User: The target is the conserved region of virulence-associated protein D (VapD) from Coriobacteriia, and the binder is an antibody Fv with a heavy chain (H:) and a light chain (L:), each numbered sequentially.
Target sequence: MIRPARSIRHHKAVNFDLRTNELRKAFGEPGRRKAYRQIGAFLSEHGFEHRQGSGYRSTSALTDLEAIVLASRLYETHEWLLDCTSTFDVTNIGEEYDMDAIVRRHARRLRQRSCI
Starting antibody: VH: EVQLQESGPSLVKPSQTLSLTCSVTGDSITNYYWSWIRKFPGNKLEYMGYILDEDLTFYHPSLKSRISITRDTSKNQYYLQLNSVTTEDTATYYCARSGFDYWGQGTSVTVSS VL: DIVLTQSPATLSVTPGDSVSLSCRASQSVLYLLHWYQQKSHESPRLLIKYATNLESGIPSRFSGSGSGTDFTLSINSVETEDFGMYFCQQALDSPKTFGGGTKLEIK

The two are predicted to dock like this:
Amino acid sequence: MIRPARSIRHHKAVNFDLRTNELRKAFGEPGRRKAYRQIGAFLSEHGFEHRQGSGYRSTSALTDLEAIVLASRLYETHEWLLDCTSTFDVTNIGEEYDMDAIVRRHARRLRQRSCI
Amino acid sequence: EVQLQESGPSLVKPSQTLSLTCSVTGDSITNYYWSWIRKFPGNKLEYMGYILDEDLTFYHPSLKSRISITRDTSKNQYYLQLNSVTTEDTATYYCARSGFDYWGQGTSVTVSS
Amino acid sequence: DIVLTQSPATLSVTPGDSVSLSCRASQSVLYLLHWYQQKSHESPRLLIKYATNLESGIPSRFSGSGSGTDFTLSINSVETEDFGMYFCQQALDSPKTFGGGTKLEIK
């Protein structure tokens, strides 16, 4: 039996998809927008920033236990998620590179070498 | 640049309703959620609640029976209404954007006969 | 409600001193603890998000540490513009709550 070490920290990516038909039954047609906004507000208040679509990234490195506690709070405060979620994934983020910044910095160094 | 500005009366009588307006420039109030916070004499801060959407509000449990937060997206304003005020509601009232990176200047409200 | 207890209530120092302000939570708030400064007649200003993350535009003499229930705001070499009130705030559970504040004043 292997468990991840709880003291190890990673930035977390959160991705979720909601069941559109179940949301329509629960909240009506505008309810889908309200549902995604509620989850977005919760994640933003709990140290996640929006990336693209329904994807979020933590601004701090978190332990797995911290992520589990936050997910539990989300479901406790938004019980409709039990019926309306198709996926809700938390993923550890490995190394990320800002390729635009790296390329621009490298290009500036090449231009500086052209001096006489 | 985002700016928030509170407006409303500085003096309200006990048992009346306190009504405040927060005017927002530099961002749309349809983005983020928008909060009211108050500071009592003695430097105690209290988070009162927020509005995310017309039907999506949060209110501090101790205020839930007397507080209402609403918005008008066409004016880019949101509002605090606090019913049945007492002298214990005397405070400086702030509006703030989610994440609390932008605050209004605050408006001092005294509840007195 | 999660109660935040700040100590000391008042801290008198001369410019150039280094100081630490304590915030203790009645239960774990994980890393979800923010620090604010409020000078006389001004609105609060966010200094530190998520226990340790220095907000953009805040001088590097400010730093935050801690997790769970025990948090510290440190100011390395206090400057004259640093005098005022300091508040911590938890964002784990509703309602969000603030500490009672620490007044940093000139000796």
Everything discussed here, structures and binding effects alike, is computed; nothing has been measured. Kindly let me know what you would expect L:Tyr31 to Phe, in CDR-L1, to do to the strength of binding, if anything.

Advisor: Probably weaken it, so the starting antibody remains the current lead. L:Tyr31 rests on the target's Leu62 and Leu70, and its side chain hydrogen-bonds to the backbone of the target's His46. Phe keeps both leucine contacts but has no hydroxyl, so the hydrogen bond disappears. That missing bond is the likely reason for the predicted loss.

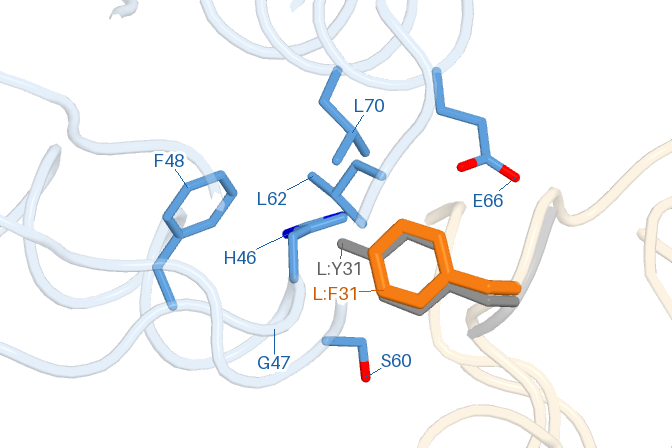
L:Tyr31 to Phe, with the old side chain in gray, the new one in orange and target residues, including His46, Leu62 and Leu70, in blue. Here and below, any dashes link polar atoms that lie close in one sampled model; a bond that most other predictions lack is treated as absent in the text.

User: True or false: H:Tyr32 to Trp in CDR-H1, combined with L:Tyr31 to Glu, makes the antibody a weaker binder of the target.

Advisor: True, it is predicted to become much weaker, and the lead is unchanged. H:Tyr32 only grazes the target's Arg37, whereas L:Tyr31 has the leucine and His46 contacts just described. The model gives no dependable placement for the mutant, so its new contacts can't be read. A charged Glu beside Leu62 and Leu70 is a plausible problem, but the pair doesn't show how much each substitution contributes.

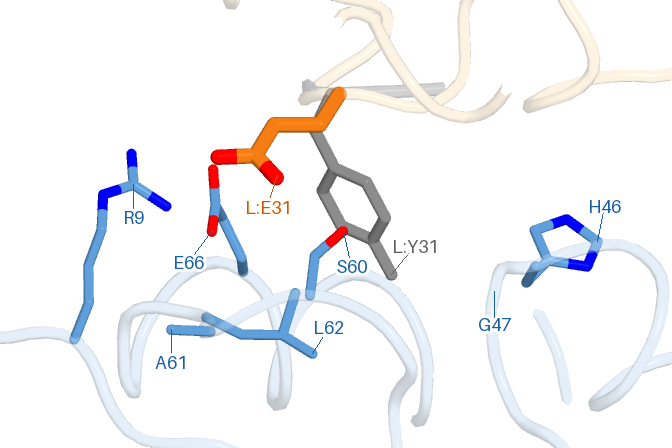
L:Tyr31 to Glu laid onto the earlier design's pose, near the target's His46, Leu62 and Glu66.

User: Predict the outcome of H:Asp53 to Glu in CDR-H2, together with L:Leu30 to Thr in CDR-L1, on complex formation with the target.

Advisor: Complex formation is predicted to be strongly disfavoured. In the current lead, H:Asp53 sits at the edge of the target's Lys34 and Arg37, making little contact. L:Leu30 is more engaged, lying against Glu66, Val69 and Leu70. Thr is smaller and more polar, so it probably fills that greasy patch less well. The mutant's pose is too uncertain to confirm this, and the two effects can't be separated.

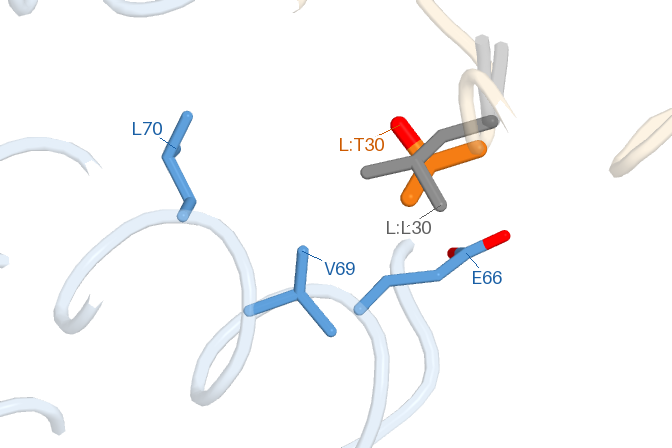
L:Leu30 to Thr, near the target's Glu66, Val69 and Leu70.

User: We are trying to decide which designs to keep, so may I ask whether the L:Ala91 to Asn mutant, altered in CDR-L3, should bind the target worse than the current lead?

Advisor: No, about the same is predicted, so the substitution isn't carried forward. The backbone of L:Ala91 hydrogen-bonds to the target's His46. Asn keeps that bond, and its side chain adds one to the backbone of the target's Glu45. Elsewhere, H:Leu52 loses its backbone bond to Arg37, L:Leu92 loses its own to His46, and L:Lys96 no longer packs against Glu45. The gain and the losses may roughly cancel.

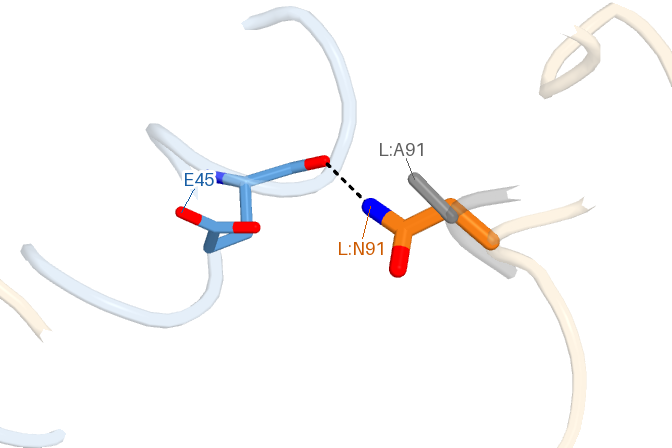
L:Ala91 to Asn, beside the target's Glu45.

User: Kindly let me know what you would expect L:Leu92 to Trp, one position along in CDR-L3, to do to the strength of binding, if anything.

Advisor: Probably weaken it. L:Leu92 contributes a backbone hydrogen bond to the target's His46. Trp retains it and also covers His46, Val69, Leu70 and Arg73, which looks like an improvement on its own. However, L:Tyr50 loses its bond to the backbone of Ser44, and L:Ala91 loses its backbone bond to His46. The bulky ring may cost more in its neighbours' contacts than it earns.

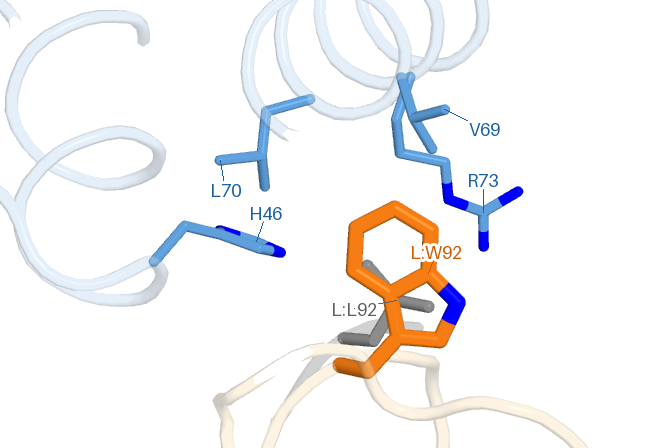
L:Leu92 to Trp, near the target's His46, Val69, Leu70 and Arg73.

User: True or false: H:Ser98 to Gly in CDR-H3, paired with L:Tyr50 to Ala in CDR-L2, makes the antibody a weaker binder of the target.

Advisor: True, much weaker by prediction. H:Ser98 has no steady contact with the target in the current lead. L:Tyr50 lies against the target's Gly47, and its side chain hydrogen-bonds to the backbone of Ser44. Ala has neither the ring nor the hydroxyl to do this, which probably hurts, although the mutant has no reliable pose and the pair leaves the blame unassigned.

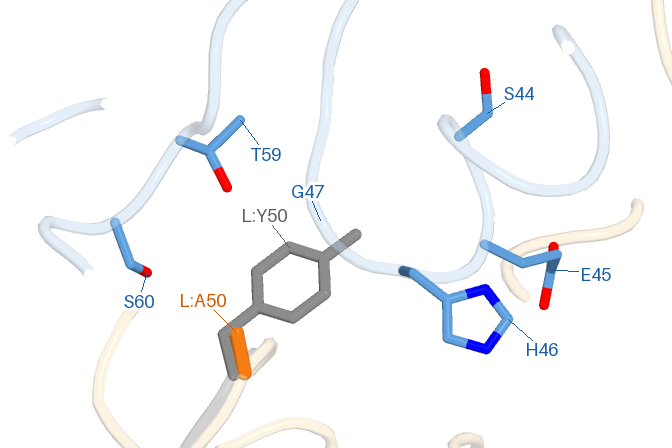
L:Tyr50 to Ala laid onto the earlier design's pose, near the target's Ser44, Glu45 and Gly47.

User: Predict the outcome of H:Tyr32 to Asp with L:Leu32 to Glu, one in CDR-H1 and the other in CDR-L1, on complex formation with the target.

Advisor: It is predicted to be disfavoured. H:Tyr32 just reaches the target's Arg37; Asp instead brushes Ser44. L:Leu32 packs against His46, and Glu still does so while adding a hydrogen bond to it. Meanwhile H:Tyr33 loses its packing on Ala41, and L:Ala91 and L:Leu92 both lose their backbone bonds to His46. Those losses offer a likely explanation, but not which substitution causes them.

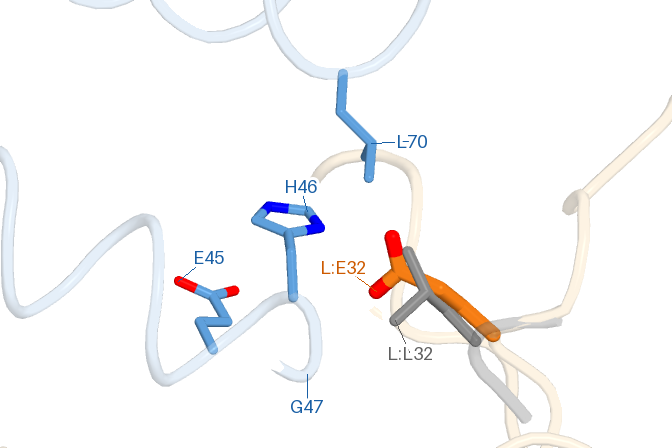
L:Leu32 to Glu, near the target's Glu45, His46 and Leu70.

User: May I ask whether the mutant with H:Asp55 to Tyr in CDR-H2 and L:Tyr31 to Leu should bind the target worse than the current lead?

Advisor: Yes, far worse by prediction. H:Asp55 forms a salt bridge with the target's Lys34, which an uncharged Tyr can't replace. Leu could still suit the target's Leu62 and Leu70, but it can't make the side-chain hydrogen bond that L:Tyr31 gives to His46. Both changes remove a polar partner, a reasonable explanation for the drop. Without a trustworthy pose, their shares remain unknown.

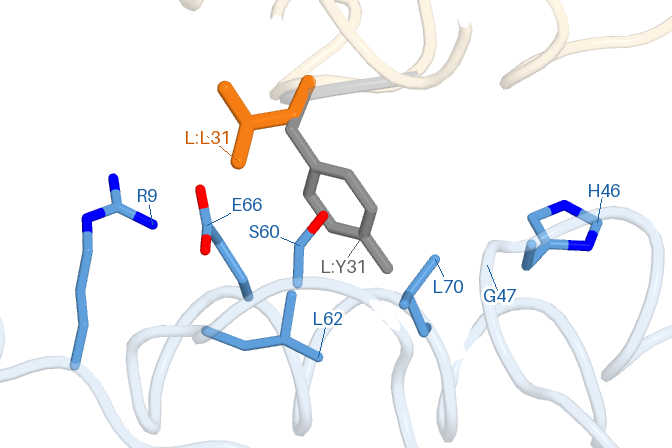
L:Tyr31 to Leu laid onto the earlier design's pose, near the target's His46, Leu62 and Leu70.

User: Kindly let me know what you would expect L:Tyr50 to His and L:Leu92 to Phe, made together, to do to the strength of binding, if anything.

Advisor: Probably weaken it severely. The current lead has L:Tyr50 against the target's Gly47 and bonded to the backbone of Ser44, while the backbone of L:Leu92 bonds to His46. His is a smaller ring without Tyr's hydroxyl, so it may not replace those contacts. The mutant's arrangement is unresolved, and Phe could be equally responsible.

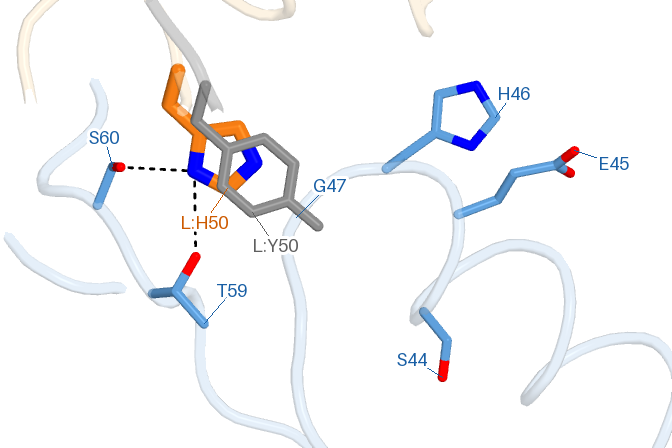
L:Tyr50 to His, near the target's Ser44, His46 and Gly47.

User: True or false: L:Leu30 to Gly, with nothing else altered, makes the antibody a weaker binder of the target.

Advisor: True, and the predicted loss is large. L:Leu30 covers the target's Glu66, Val69 and Leu70. Gly has no side chain with which to do that, so the lost hydrophobic contact is the probable cause. No firm pose emerges for the mutant, but this time a single substitution accounts for the whole change.

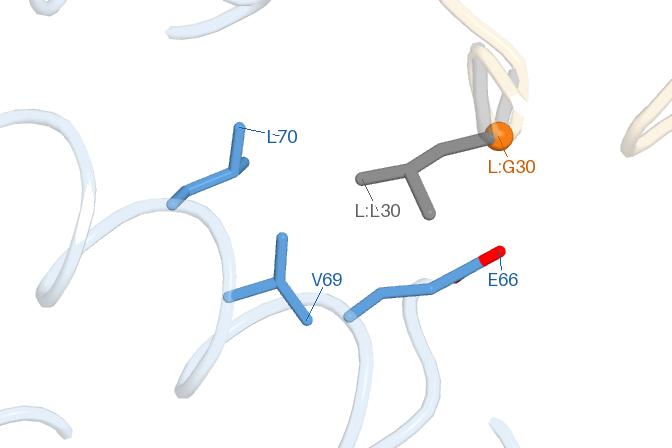
L:Leu30 to Gly laid onto the earlier design's pose, near the target's Glu66, Val69 and Leu70.

User: Predict the outcome of L:Leu30 to Ile, accompanied by H:Asp53 to Thr, on complex formation with the target.

Advisor: Strongly disfavoured, according to the prediction. Ile is as greasy as Leu but branches differently, so it may not fit the same way against the target's Glu66, Val69 and Leu70. H:Asp53 has only slight contact with Lys34 and Arg37, yet Thr does remove its negative charge near those two positive residues. Either change could matter, and the uncertain pose doesn't decide between them.

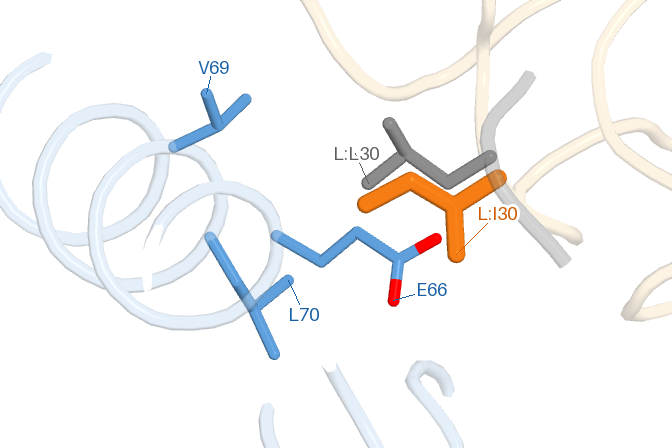
L:Leu30 to Ile, near the target's Glu66, Val69 and Leu70.

User: Should the L:Leu32 to His mutant bind the target worse than the current lead?

Advisor: Yes, far worse is the prediction, and here the substitution stands alone. L:Leu32 packs on the target's His46. His is more polar than Leu and probably makes a poorer hydrophobic partner there, though the model offers no clear view of the new contacts.

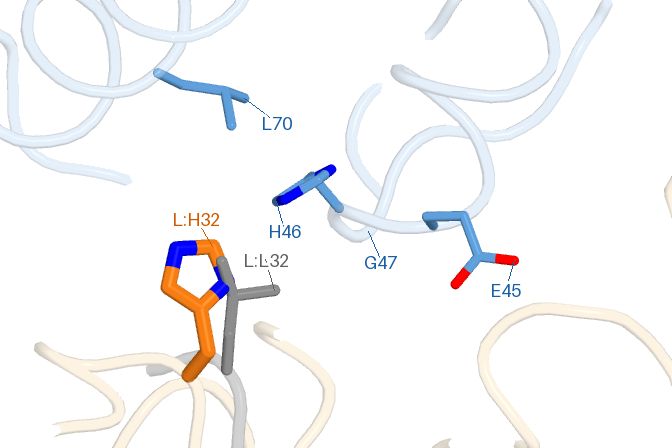
L:Leu32 to His, near the target's Glu45, His46 and Leu70.

User: Kindly let me know what you would expect L:Leu92 to His to do to the strength of binding, if anything.

Advisor: Probably weaken it a great deal. L:Leu92 is recorded only as giving a backbone hydrogen bond to the target's His46, something His could in principle also provide. The contacts therefore don't explain the size of the predicted loss, and the mutant's pose is too unsure to help. The starting antibody is still the lead.

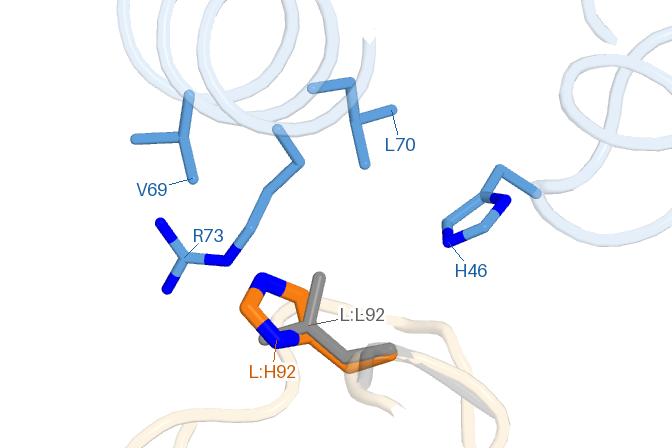
L:Leu92 to His laid onto the earlier design's pose, near the target's His46, Val69 and Arg73.

User: True or false: H:Gly99 to Pro, in CDR-H3, makes the antibody a weaker binder of the target.

Advisor: False, it is predicted to become a stronger binder, and H:Pro99 is carried forward in a new lead. H:Gly99 has no steady target contact, and Pro merely skims Glu45. H:Leu52 loses its backbone bond to Arg37, while H:Arg71 no longer sits close to that like-charged residue. Direct contacts explain little of the gain; Pro is more rigid than Gly, so a steadier loop is one possible reason.

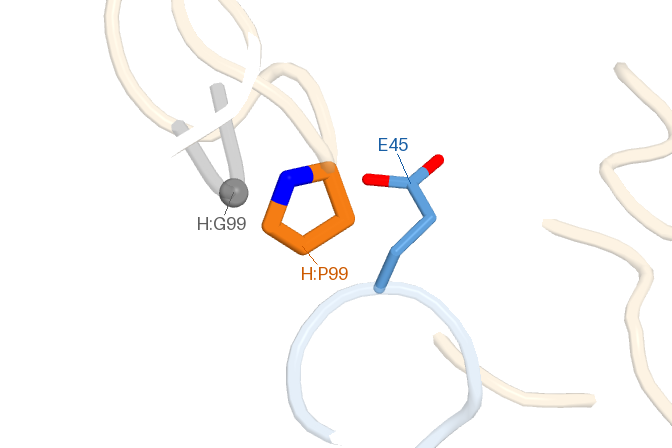
H:Gly99 to Pro, beside the target's Glu45.

User: With H:Pro99 in place, predict the outcome of L:Tyr31 to Lys plus L:Lys96 to Gly on complex formation with the target.

Advisor: Complex formation is predicted to be strongly disfavoured. L:Tyr31 contacts Leu62 and Leu70 and bonds to the backbone of His46; L:Lys96, in CDR-L3, packs on the target's Glu45 and forms a salt bridge with it. Gly can't supply that positive charge, and Lys puts one beside the leucines. Both are plausible faults, but there is no confident structure to apportion them.

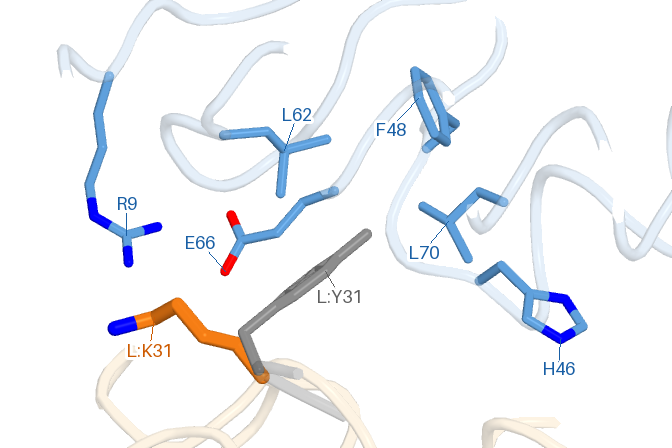
L:Tyr31 to Lys, near the target's His46, Leu62, Glu66 and Leu70.

User: May I ask whether the mutant combining H:Ser98 to Asn and L:Tyr50 to Trp should bind the target worse than the current lead?

Advisor: No, about the same is predicted, and neither substitution is kept. H:Ser98 now just touches the target's Glu45; Asn packs on it and hydrogen-bonds to it. L:Tyr50 bonds to the backbones of Ser44 and Gly47. Trp gives up those bonds but packs on Gly47 and Thr59, and L:Asn53 loses its bond to Ser60. New contacts may be offsetting lost ones.

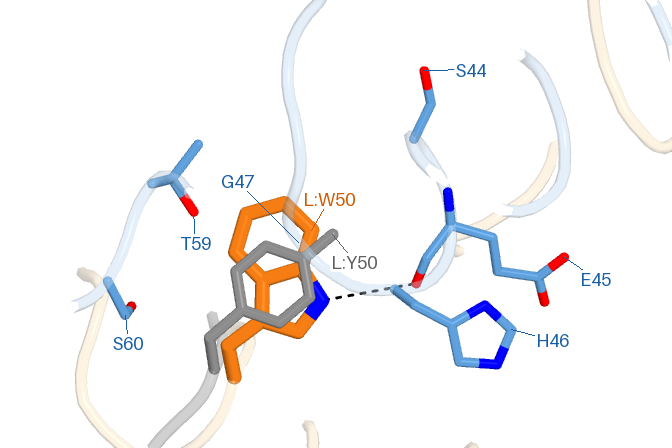
L:Tyr50 to Trp, near the target's Ser44, Gly47 and Thr59.

User: Kindly let me know what you would expect L:Asn53 to Gln in CDR-L2 and L:Ala91 to Val in CDR-L3, together, to do to the strength of binding, if anything.

Advisor: Probably strengthen it, so both join H:Pro99 in the lead. L:Asn53 bonds to the target's Ser60. The longer Gln keeps that bond, adds others to the side chain and backbone of Thr59, and packs on Thr59. L:Ala91 has only marginal contact in this lead, while Val shows a backbone bond to His46. H:Ser98 also gains a bond to Glu45. Gln's extra reach probably helps, but Val's share can't be separated.

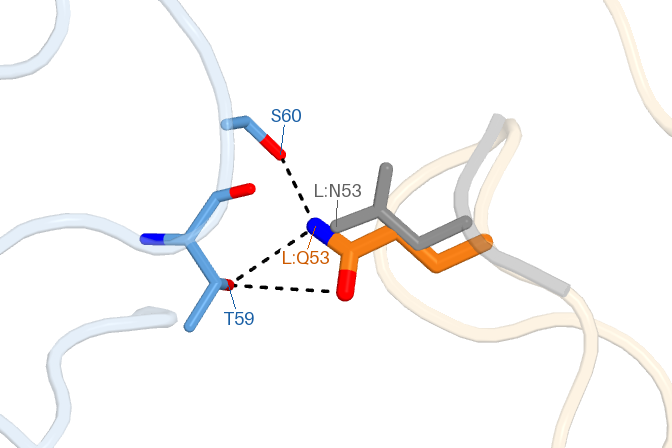
L:Asn53 to Gln, near the target's Thr59 and Ser60.

User: Which design finishes as the overall best, and what does this target want from a binder?

Advisor: The last lead does, with H:Pro99, L:Gln53 and L:Val91. It is predicted to bind far more strongly than the starting antibody, though its modelled interface is only moderately confident.
Final antibody: VH: EVQLQESGPSLVKPSQTLSLTCSVTGDSITNYYWSWIRKFPGNKLEYMGYILDEDLTFYHPSLKSRISITRDTSKNQYYLQLNSVTTEDTATYYCARSPFDYWGQGTSVTVSS VL: DIVLTQSPATLSVTPGDSVSLSCRASQSVLYLLHWYQQKSHESPRLLIKYATQLESGIPSRFSGSGSGTDFTLSINSVETEDFGMYFCQQVLDSPKTFGGGTKLEIK

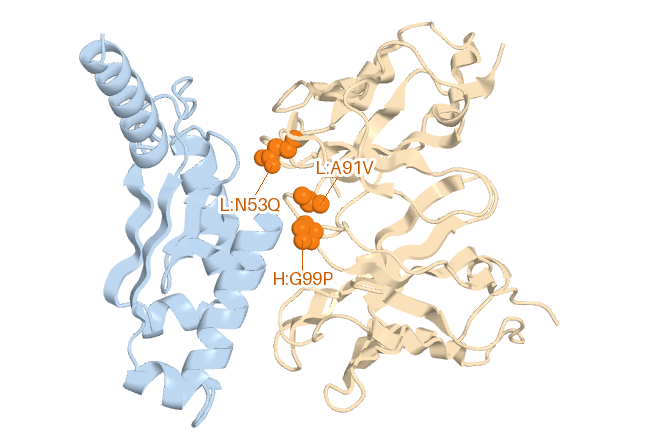
The whole final complex, with the target in pale blue, the antibody in pale orange and the side chains that differ from the start as orange spheres.

The predictions favor a light chain that pairs greasy contacts with well-placed polar ones. At L:30, keep Leu against Glu66, Val69 and Leu70: Gly alone costs a lot, and Thr and Ile fare badly in pairs. At L:31, keep Tyr, which offers both a ring for Leu62 and Leu70 and a hydroxyl for the backbone of His46. Phe alone is worse, while Glu, Leu and Lys all fall in paired mutants. Leu also looks best at L:32 and L:92; at the latter, even Trp's added contacts don't pay.

L:50 favors a large aromatic: Tyr, or perhaps Trp, rather than Ala or His, although every test there is paired. At L:53, a longer polar chain such as Gln appears to suit Thr59 and Ser60. L:91 tolerates Asn, and Val is acceptable alongside Gln53.

Charge should be matched. In the final model, H:Asp55 faces Lys34, L:Asp93 faces Arg73 and L:Lys96 faces Glu45. Avoid giving up the charges at H:55 and L:96, with the caution that both were changed only in pairs. On the heavy chain, Pro at H:99 is the clearest single gain, even though its contacts barely account for it.